# Fitting a nanobody to a HEAT repeat protein

A tryptophan sits on the helical face of the target, a HEAT repeat domain-containing protein from an Acidobacteriota bacterium, among phenylalanines and acidic side chains. The binder facing it is a 114-residue nanobody. All structures and outcomes here are computer predictions of binding, with nothing measured.

Target sequence: MVCCSGKQKLGRSQRPLLLWGIDNPRAVPLIVNFHSHPSPEVRFDVAFALGCFPNETLSVATLLHLMQDTDEEIRDWATFGLGVLGNNDSPEIRDALVRRISDSDEDVREEAMVGLGKRKDRRVLSVLLAALEQPTVTDRVIEGAYMMLDMQNEREGWKGADYAAALRERFSL

Starting binder: QVQLQESGGGLVQAGGSLRLSCAASGSNISSSEAGWYRQAPGKQREFVAISRRKTLKYAGSVKGRFTISRDNAKNTVYLQMNSLEPEDTAVYYCNVIGFVRGYWGQGTQVTVSA

Backbone model:
């Protein structure tokens, strides 16, 4: 989701996003006030809207909090916004992503794998390999491997096992 | 690389319905964020609907009238538009966030006459 608009490519590690009616980062301080609202619908809207401004300091802090929400959909969108859409990298962000690779929700685990792959954090390797070696492998797990391998283009015909073999070779596993 | 082909636009009278389709090729988009945006003449492109995993989100102006859905077997995202109004007149664009970058369709014109 590109919060500012346009069709410009953001490079291999970026995703173009479009602003959902919000094109001014001055909205972020107002949005974050609702991060602890008792309604999961409101907290979800916070996580979703902050994905439009994933690199703002308040967005990062708030999304880190929402990654621990009791609601798995909120955790999923917060992990996606901070880990995948956002470009900030810090030990705190990496540690938060590592905590989510064992989340009870599969969607949260997968987004955390992508976020750690994007940051080249080796702590993802065992979980990522296990997921890649399953009979069915989601696009998100493949993206995690793609990011961890620092690839430039998708490899035509590659399946989970091919990515797993490449990871094992690259990291001497 | 993902290629997106939109279809289903056209001319319809107010109160009518249309279904837009966005067929993806080159990559499976079932886990990708996909959505619909629109641009009316003289206005900025605006969000309409988004689908990611089990989450659906709509702009307030279309909630209750429009429905985003997917057919993963056909690698296709849909926008069912009901109770159309002249204010819904716009070029509608499909967007998918893929591995490397986001992708846009070419747009399909929807025109709602009074």

Numbering is sequential along each chain and follows no antibody scheme. Every substitution is made in the binder, and each design is compared with the parent sequence, meaning the best one so far.

## Design 1: R52I and G102F

For this binder, R52I with G102F is predicted to hinder binding severely. In the parent sequence, R52 of the CDR2 loop forms salt bridges with target D76 and E111 and lies against target W77 and F80. Isoleucine keeps hydrophobic bulk but offers the acids nothing. That is a plausible cause, although G102F also puts a large ring at a CDR3 position with no steady contact. The variant cannot be placed confidently and is dropped.

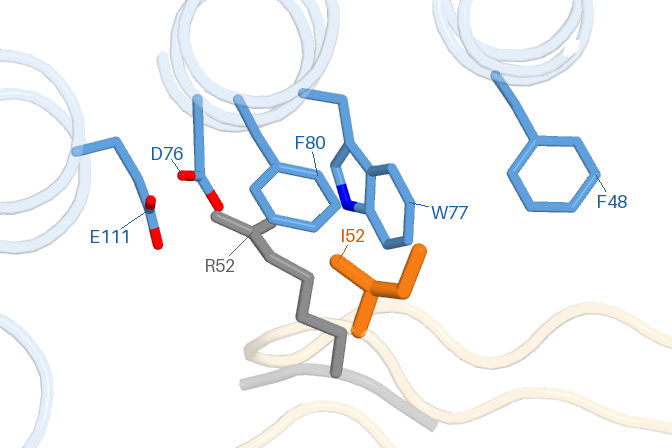
R52I is overlaid on the parent's pose, with the old side chain gray, the new one orange, and target residues including D76, W77, F80 and E111 blue. Dashes in these pictures mark polar contacts in a single prediction; some don't hold up in repeat predictions, and the text doesn't count them.

## Design 2: K54Y and G102S

The K54Y and G102S change is expected to hurt binding badly. Binder K54, in CDR2, only grazes target E73, D105 and D107. Its charge may still suit that acidic neighborhood, or CDR3 may need glycine's flexibility at 102. No reliable pose emerges to settle the question, and the parent sequence stays.

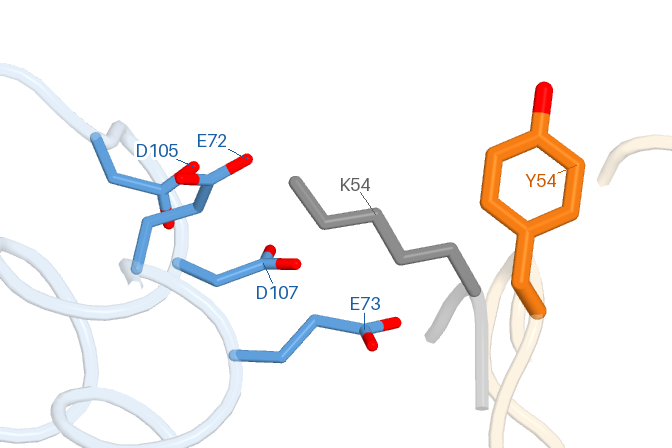
K54Y is shown with target E72, E73, D105 and D107.

## Design 3: G26L and S31P

G26L with S31P seems to leave predicted affinity about intact. These CDR1 substitutions give up a faint contact with target E154 and the packing of binder S31 against target R140. The pose shifts, and framework Y37 meets target L17, perhaps compensating. Neither substitution is kept.

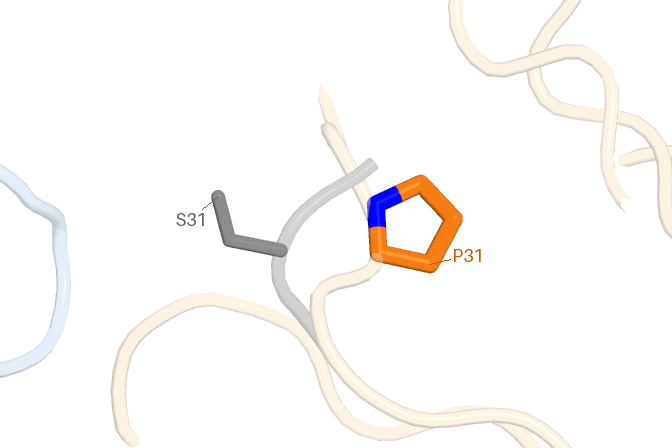
S31P is shown with the old binder overlaid on the new pose and no target residue near enough to draw.

## Design 4: T55N, I97V and G102F

For this binder, combining T55N, I97V and G102F greatly hinders modelled binding. Binder T55, in CDR2, touches target F44 and W77 and hydrogen-bonds to E73 and W77, while binder I97, in CDR3, rests on target R15. Asparagine lacks threonine's methyl group and valine is shorter than isoleucine, so packing may suffer. This is also another discarded design that replaces G102, but without a trustworthy pose the causes remain entangled.

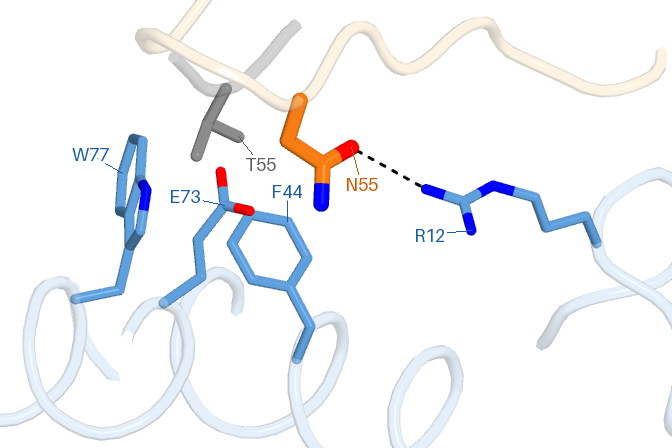
T55N appears beside target R12, F44, E73 and W77.

## Design 5: S31E, R52E and R53Q

The S31E, R52E and R53Q change hurts computed binding heavily. In the parent sequence, CDR2 arginines R52 and R53 pair with an acidic patch formed by target D76, D107, E110 and E111. Removing both positive charges and adding glutamates probably turns attraction into repulsion. The variant finds no convincing placement and is set aside.

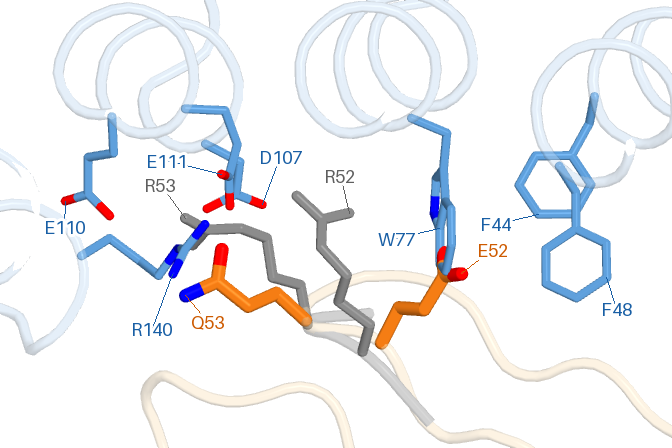
R52E and R53Q are overlaid on the parent's pose near target W77, D107, E110, E111 and R140.

## Design 6: I50R, K57G and A59L

Together, I50R, K57G and A59L seem to diminish predicted affinity sharply. All lie in CDR2. Binder I50 and K57 cover target F48, and K57 also reaches target W20 and D45, whereas binder A59 has no stable partner. A charge at 50 and no side chain at 57 would plausibly spoil the aromatic packing, though the new pose is too uncertain to tell. The parent sequence stands.

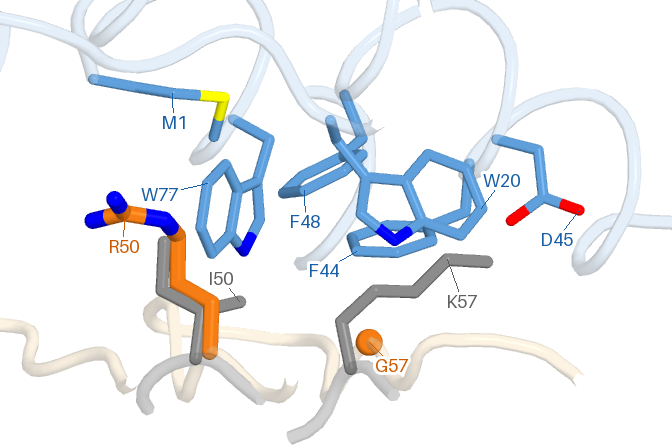
K57G and I50R are overlaid on the parent's pose near target W20, F44, D45, F48 and W77.

## Design 7: S31T and F99M

For this binder, S31T with F99M is expected to hinder binding greatly. Binder F99, in CDR3, nestles against target D139, I142, E143, Y146 and E154. Flexible methionine may fill that space less well than a flat ring, although the branched threonine in CDR1 could also contribute. No dependable pose results, and both are dropped.

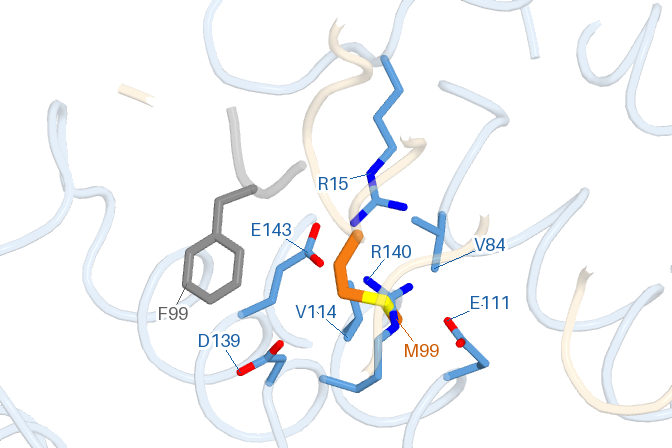
F99M is overlaid on the parent's pose, with target residues including V84, D139, R140 and E143.

## Design 8: S31Q and G98K

The S31Q and G98K change is predicted to help binding greatly. Binder Q31 reaches farther than serine, packing against target D139 and hydrogen-bonding to its backbone. In CDR3, where glycine only brushed target E143, K98 forms a salt bridge with the same D139. The pose shifts, and framework Y37 gains a hydrogen bond to the backbone of target C3. Engaging D139 from both loops likely explains the gain, though neither substitution is tested alone. This design becomes the parent sequence.

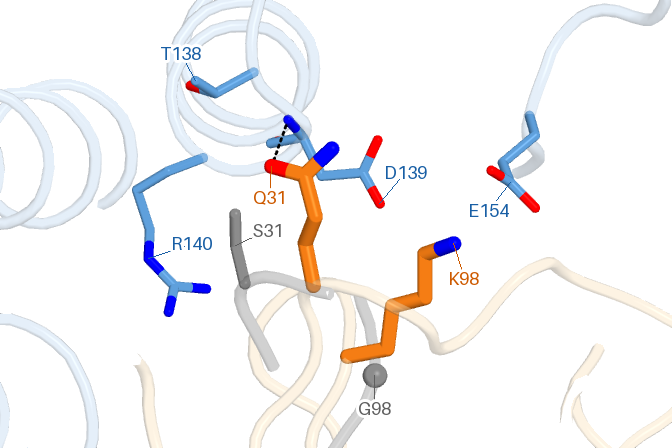
S31Q and G98K are shown with target T138, D139, R140 and E154.

## Design 9: I50Y, R53T and T55K

Together, I50Y, R53T and T55K seem to diminish computed affinity steeply. Threonine at 53 loses the salt bridges to target D76, D107 and E111. Binder K55 pairs with target D105 and D107 but gives up threonine's contact with F44 and hydrogen bond to E73. Binder Y50 meets target W77 instead of F48, while binder R52 loses W77. The new contacts apparently cannot repay these losses, and nothing is kept.

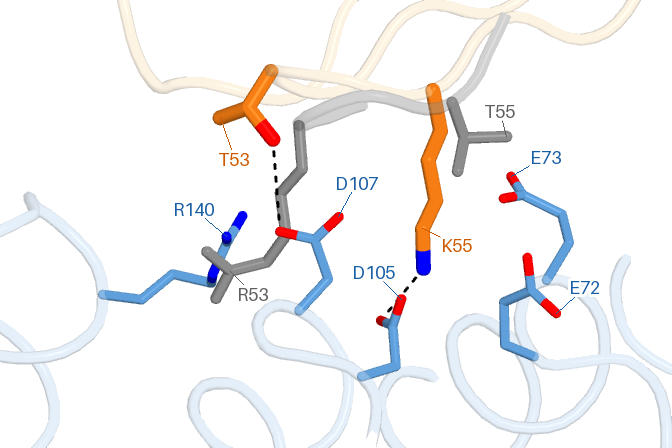
R53T and T55K are shown near target E73, D105, D107 and R140, with the old binder overlaid on the new pose.

## Design 10: R53S and K57V

For this binder, R53S with K57V hinders predicted binding. Serine at 53 retains a hydrogen bond to target D107 but none of arginine's salt bridges. Valine at 57 sits against target W20, F44 and F48, escaping the like charge of target R15 while forfeiting the bridge to D45. In this setting, lost charge pairing may outweigh the hydrophobic fit. The parent sequence is unchanged.

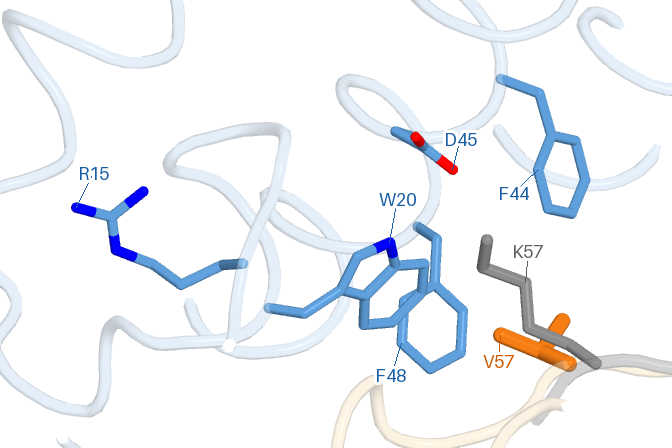
K57V appears among target R15, W20, F44, D45 and F48.

## Design 11: R52S, T55V and K98Y

The R52S, T55V and K98Y change is computed to hurt binding severely. Serine is probably too small to cover target W77 and F80, valine lacks the hydroxyl to bond with target E73, and tyrosine cannot form a salt bridge with target D139. Any of these could matter. The variant has no credible pose and is discarded.

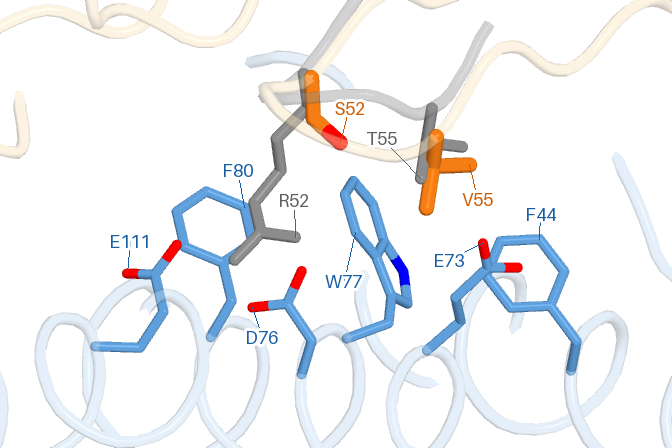
R52S and T55V are shown with target F44, E73, D76, W77, F80 and E111.

## Design 12: R52H and K57V

R52H with K57V seems to leave modelled affinity essentially intact. Binder H52 still lies against target W77 and F80, and it replaces the salt bridges to D76 and E111 with hydrogen bonds. Binder V57 keeps contact with target F44 and F48. Position 52 may therefore need a flat, polar group more than arginine itself. With no gain, the parent sequence stays.

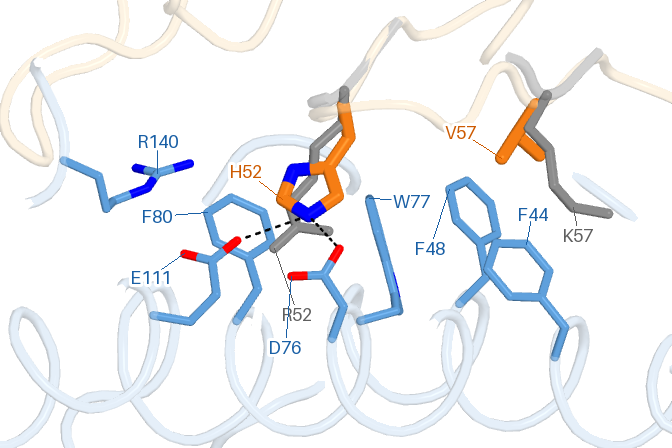
R52H and K57V appear with target F44, F48, D76, W77, F80 and E111.

## Design 13: Q31H, T55G and I97L

For this binder, combining Q31H, T55G and I97L is predicted to hinder binding strongly. Binder H31 still touches target D139 but loses the backbone hydrogen bond. Glycine at 55 surrenders the packing on target F44 and the bond to E73, and may loosen CDR2. Binder L97 gains contact with target F80, which apparently does not compensate. None is carried forward.

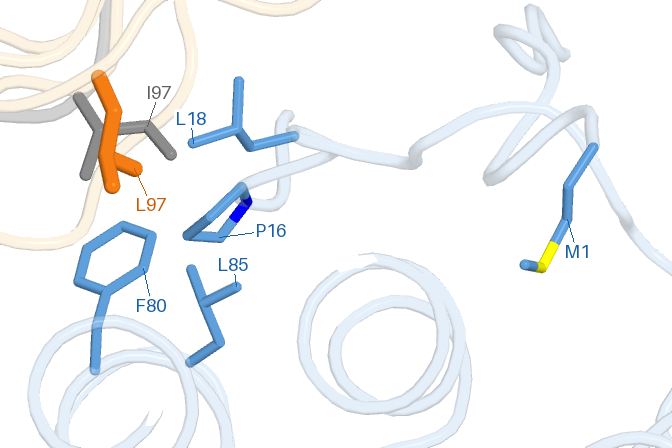
I97L is shown with target M1, P16, L18, F80 and L85.

## Design 14: S27L, R53H and Y58K

The S27L, R53H and Y58K change is expected to hurt binding badly. Leucine removes the CDR1 hydroxyl where the parent hydrogen-bonds to target E154. Histidine at 53, shorter than arginine and mostly neutral, is unlikely to keep its salt bridges. Binder Y58 has no lasting target contact but might support CDR2. Lacking a reliable pose, these remain guesses, and the design is dropped.

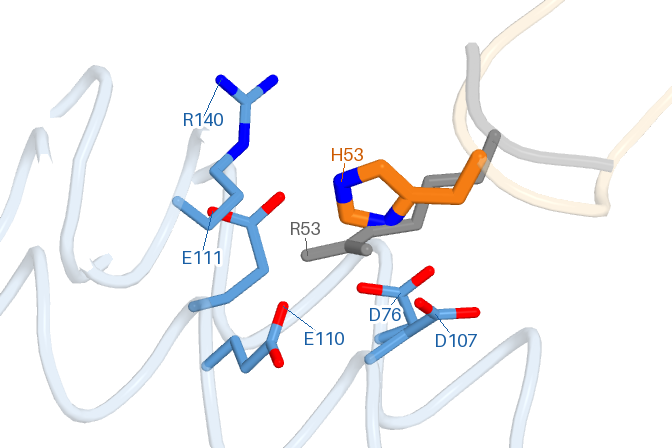
R53H appears beside target D76, D107, E110, E111 and R140.

## Design 15: N28S, E33S and R52H

Together, N28S, E33S and R52H seem to enhance predicted affinity. In CDR1, S28 hydrogen-bonds to target D139, which asparagine hardly reached, and binder S30 joins it as the pose shifts. Binder S33 still touches target F80, losing a salt bridge to target R140 but also a like-charge encounter with E111. Binder H52 holds target D76, W77 and F80 without arginine's charge near R140. Added hydrogen bonds and reduced repulsion may both contribute. This design becomes the parent sequence.

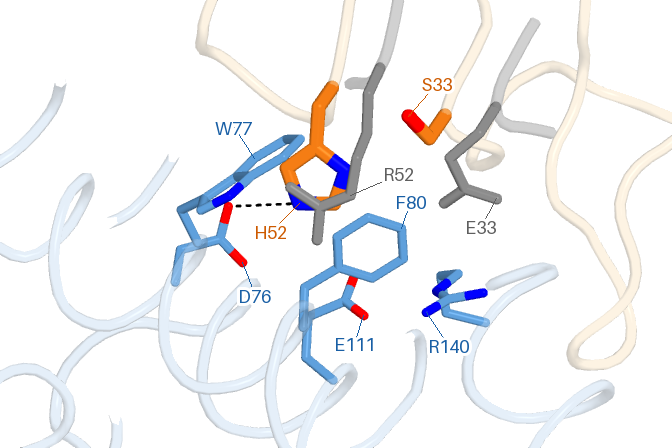
R52H and E33S are shown with target D76, W77, F80, E111 and R140.

## Design 16: R53S, K57V and V100A

For this binder, combining R53S, K57V and V100A helps computed binding. Binder S53 trades salt bridges for hydrogen bonds to target D76 and R140, making a partner of a formerly like-charged neighbor. Binder V57 loses target W20 and D45 but covers F44 and F48. In CDR3, A100 retains target K118 while releasing V84 and M147.

R53S and K57V fare worse in design 10, so the difference presumably lies in V100A, the altered parent sequence, or both. All three substitutions are kept.

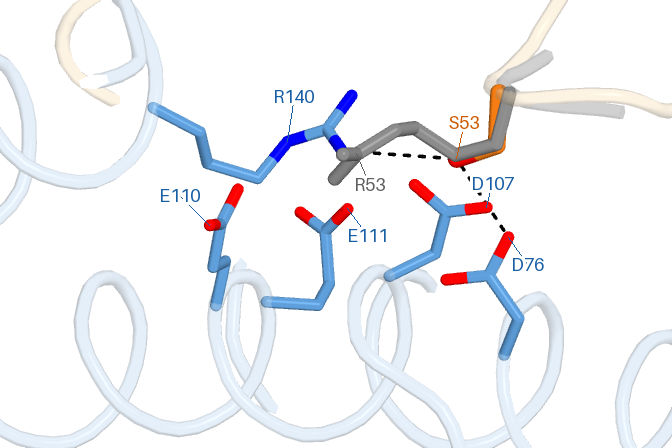
R53S appears with target D76, D107, E110, E111 and R140.

## What this target wants from a binder

Design 16 is the best overall, with a confident modelled interface and far better predicted binding than the start. It carries N28S, S31Q, E33S, R52H, R53S, K57V, G98K and V100A.

Final binder: QVQLQESGGGLVQAGGSLRLSCAASGSSISQSSAGWYRQAPGKQREFVAISHSKTLVYAGSVKGRFTISRDNAKNTVYLQMNSLEPEDTAVYYCNVIKFARGYWGQGTQVTVSA

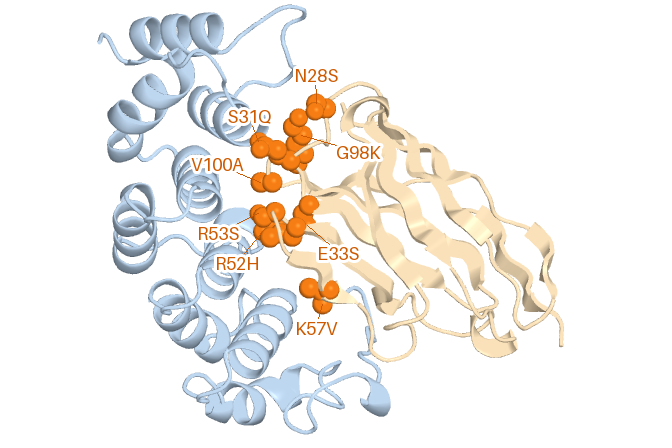
The whole final complex shows the target in pale blue, the binder in pale orange, and side chains that differ from the start as orange spheres.

The predictions favor a CDR2 that covers the target's aromatic residues while bonding to the nearby acids. Binder position 52 suits histidine or arginine against target D76, W77 and F80. Binder I50 and V57 provide hydrophobic cover for target F48, T55 serves both target F44 and E73, and K54 pairs with target D105 and D107. At binder position 53, serine is favored over arginine only alongside the other final substitutions.

Around target D139, the predictions favor neutral hydrogen-bonding residues in CDR1, namely S28, S30 and Q31, with binder S27 reaching target E154. In CDR3, they favor a long, basic K98 and an aromatic F99, both of which end up against target E143.

They disfavor designs that bring negative charge to the acidic patch, put isoleucine or serine at binder position 52, strip 55 or 57 to glycine, or replace F99 or G102. Because every design combines substitutions, each of these preferences is an inference that may depend on the surrounding sequence.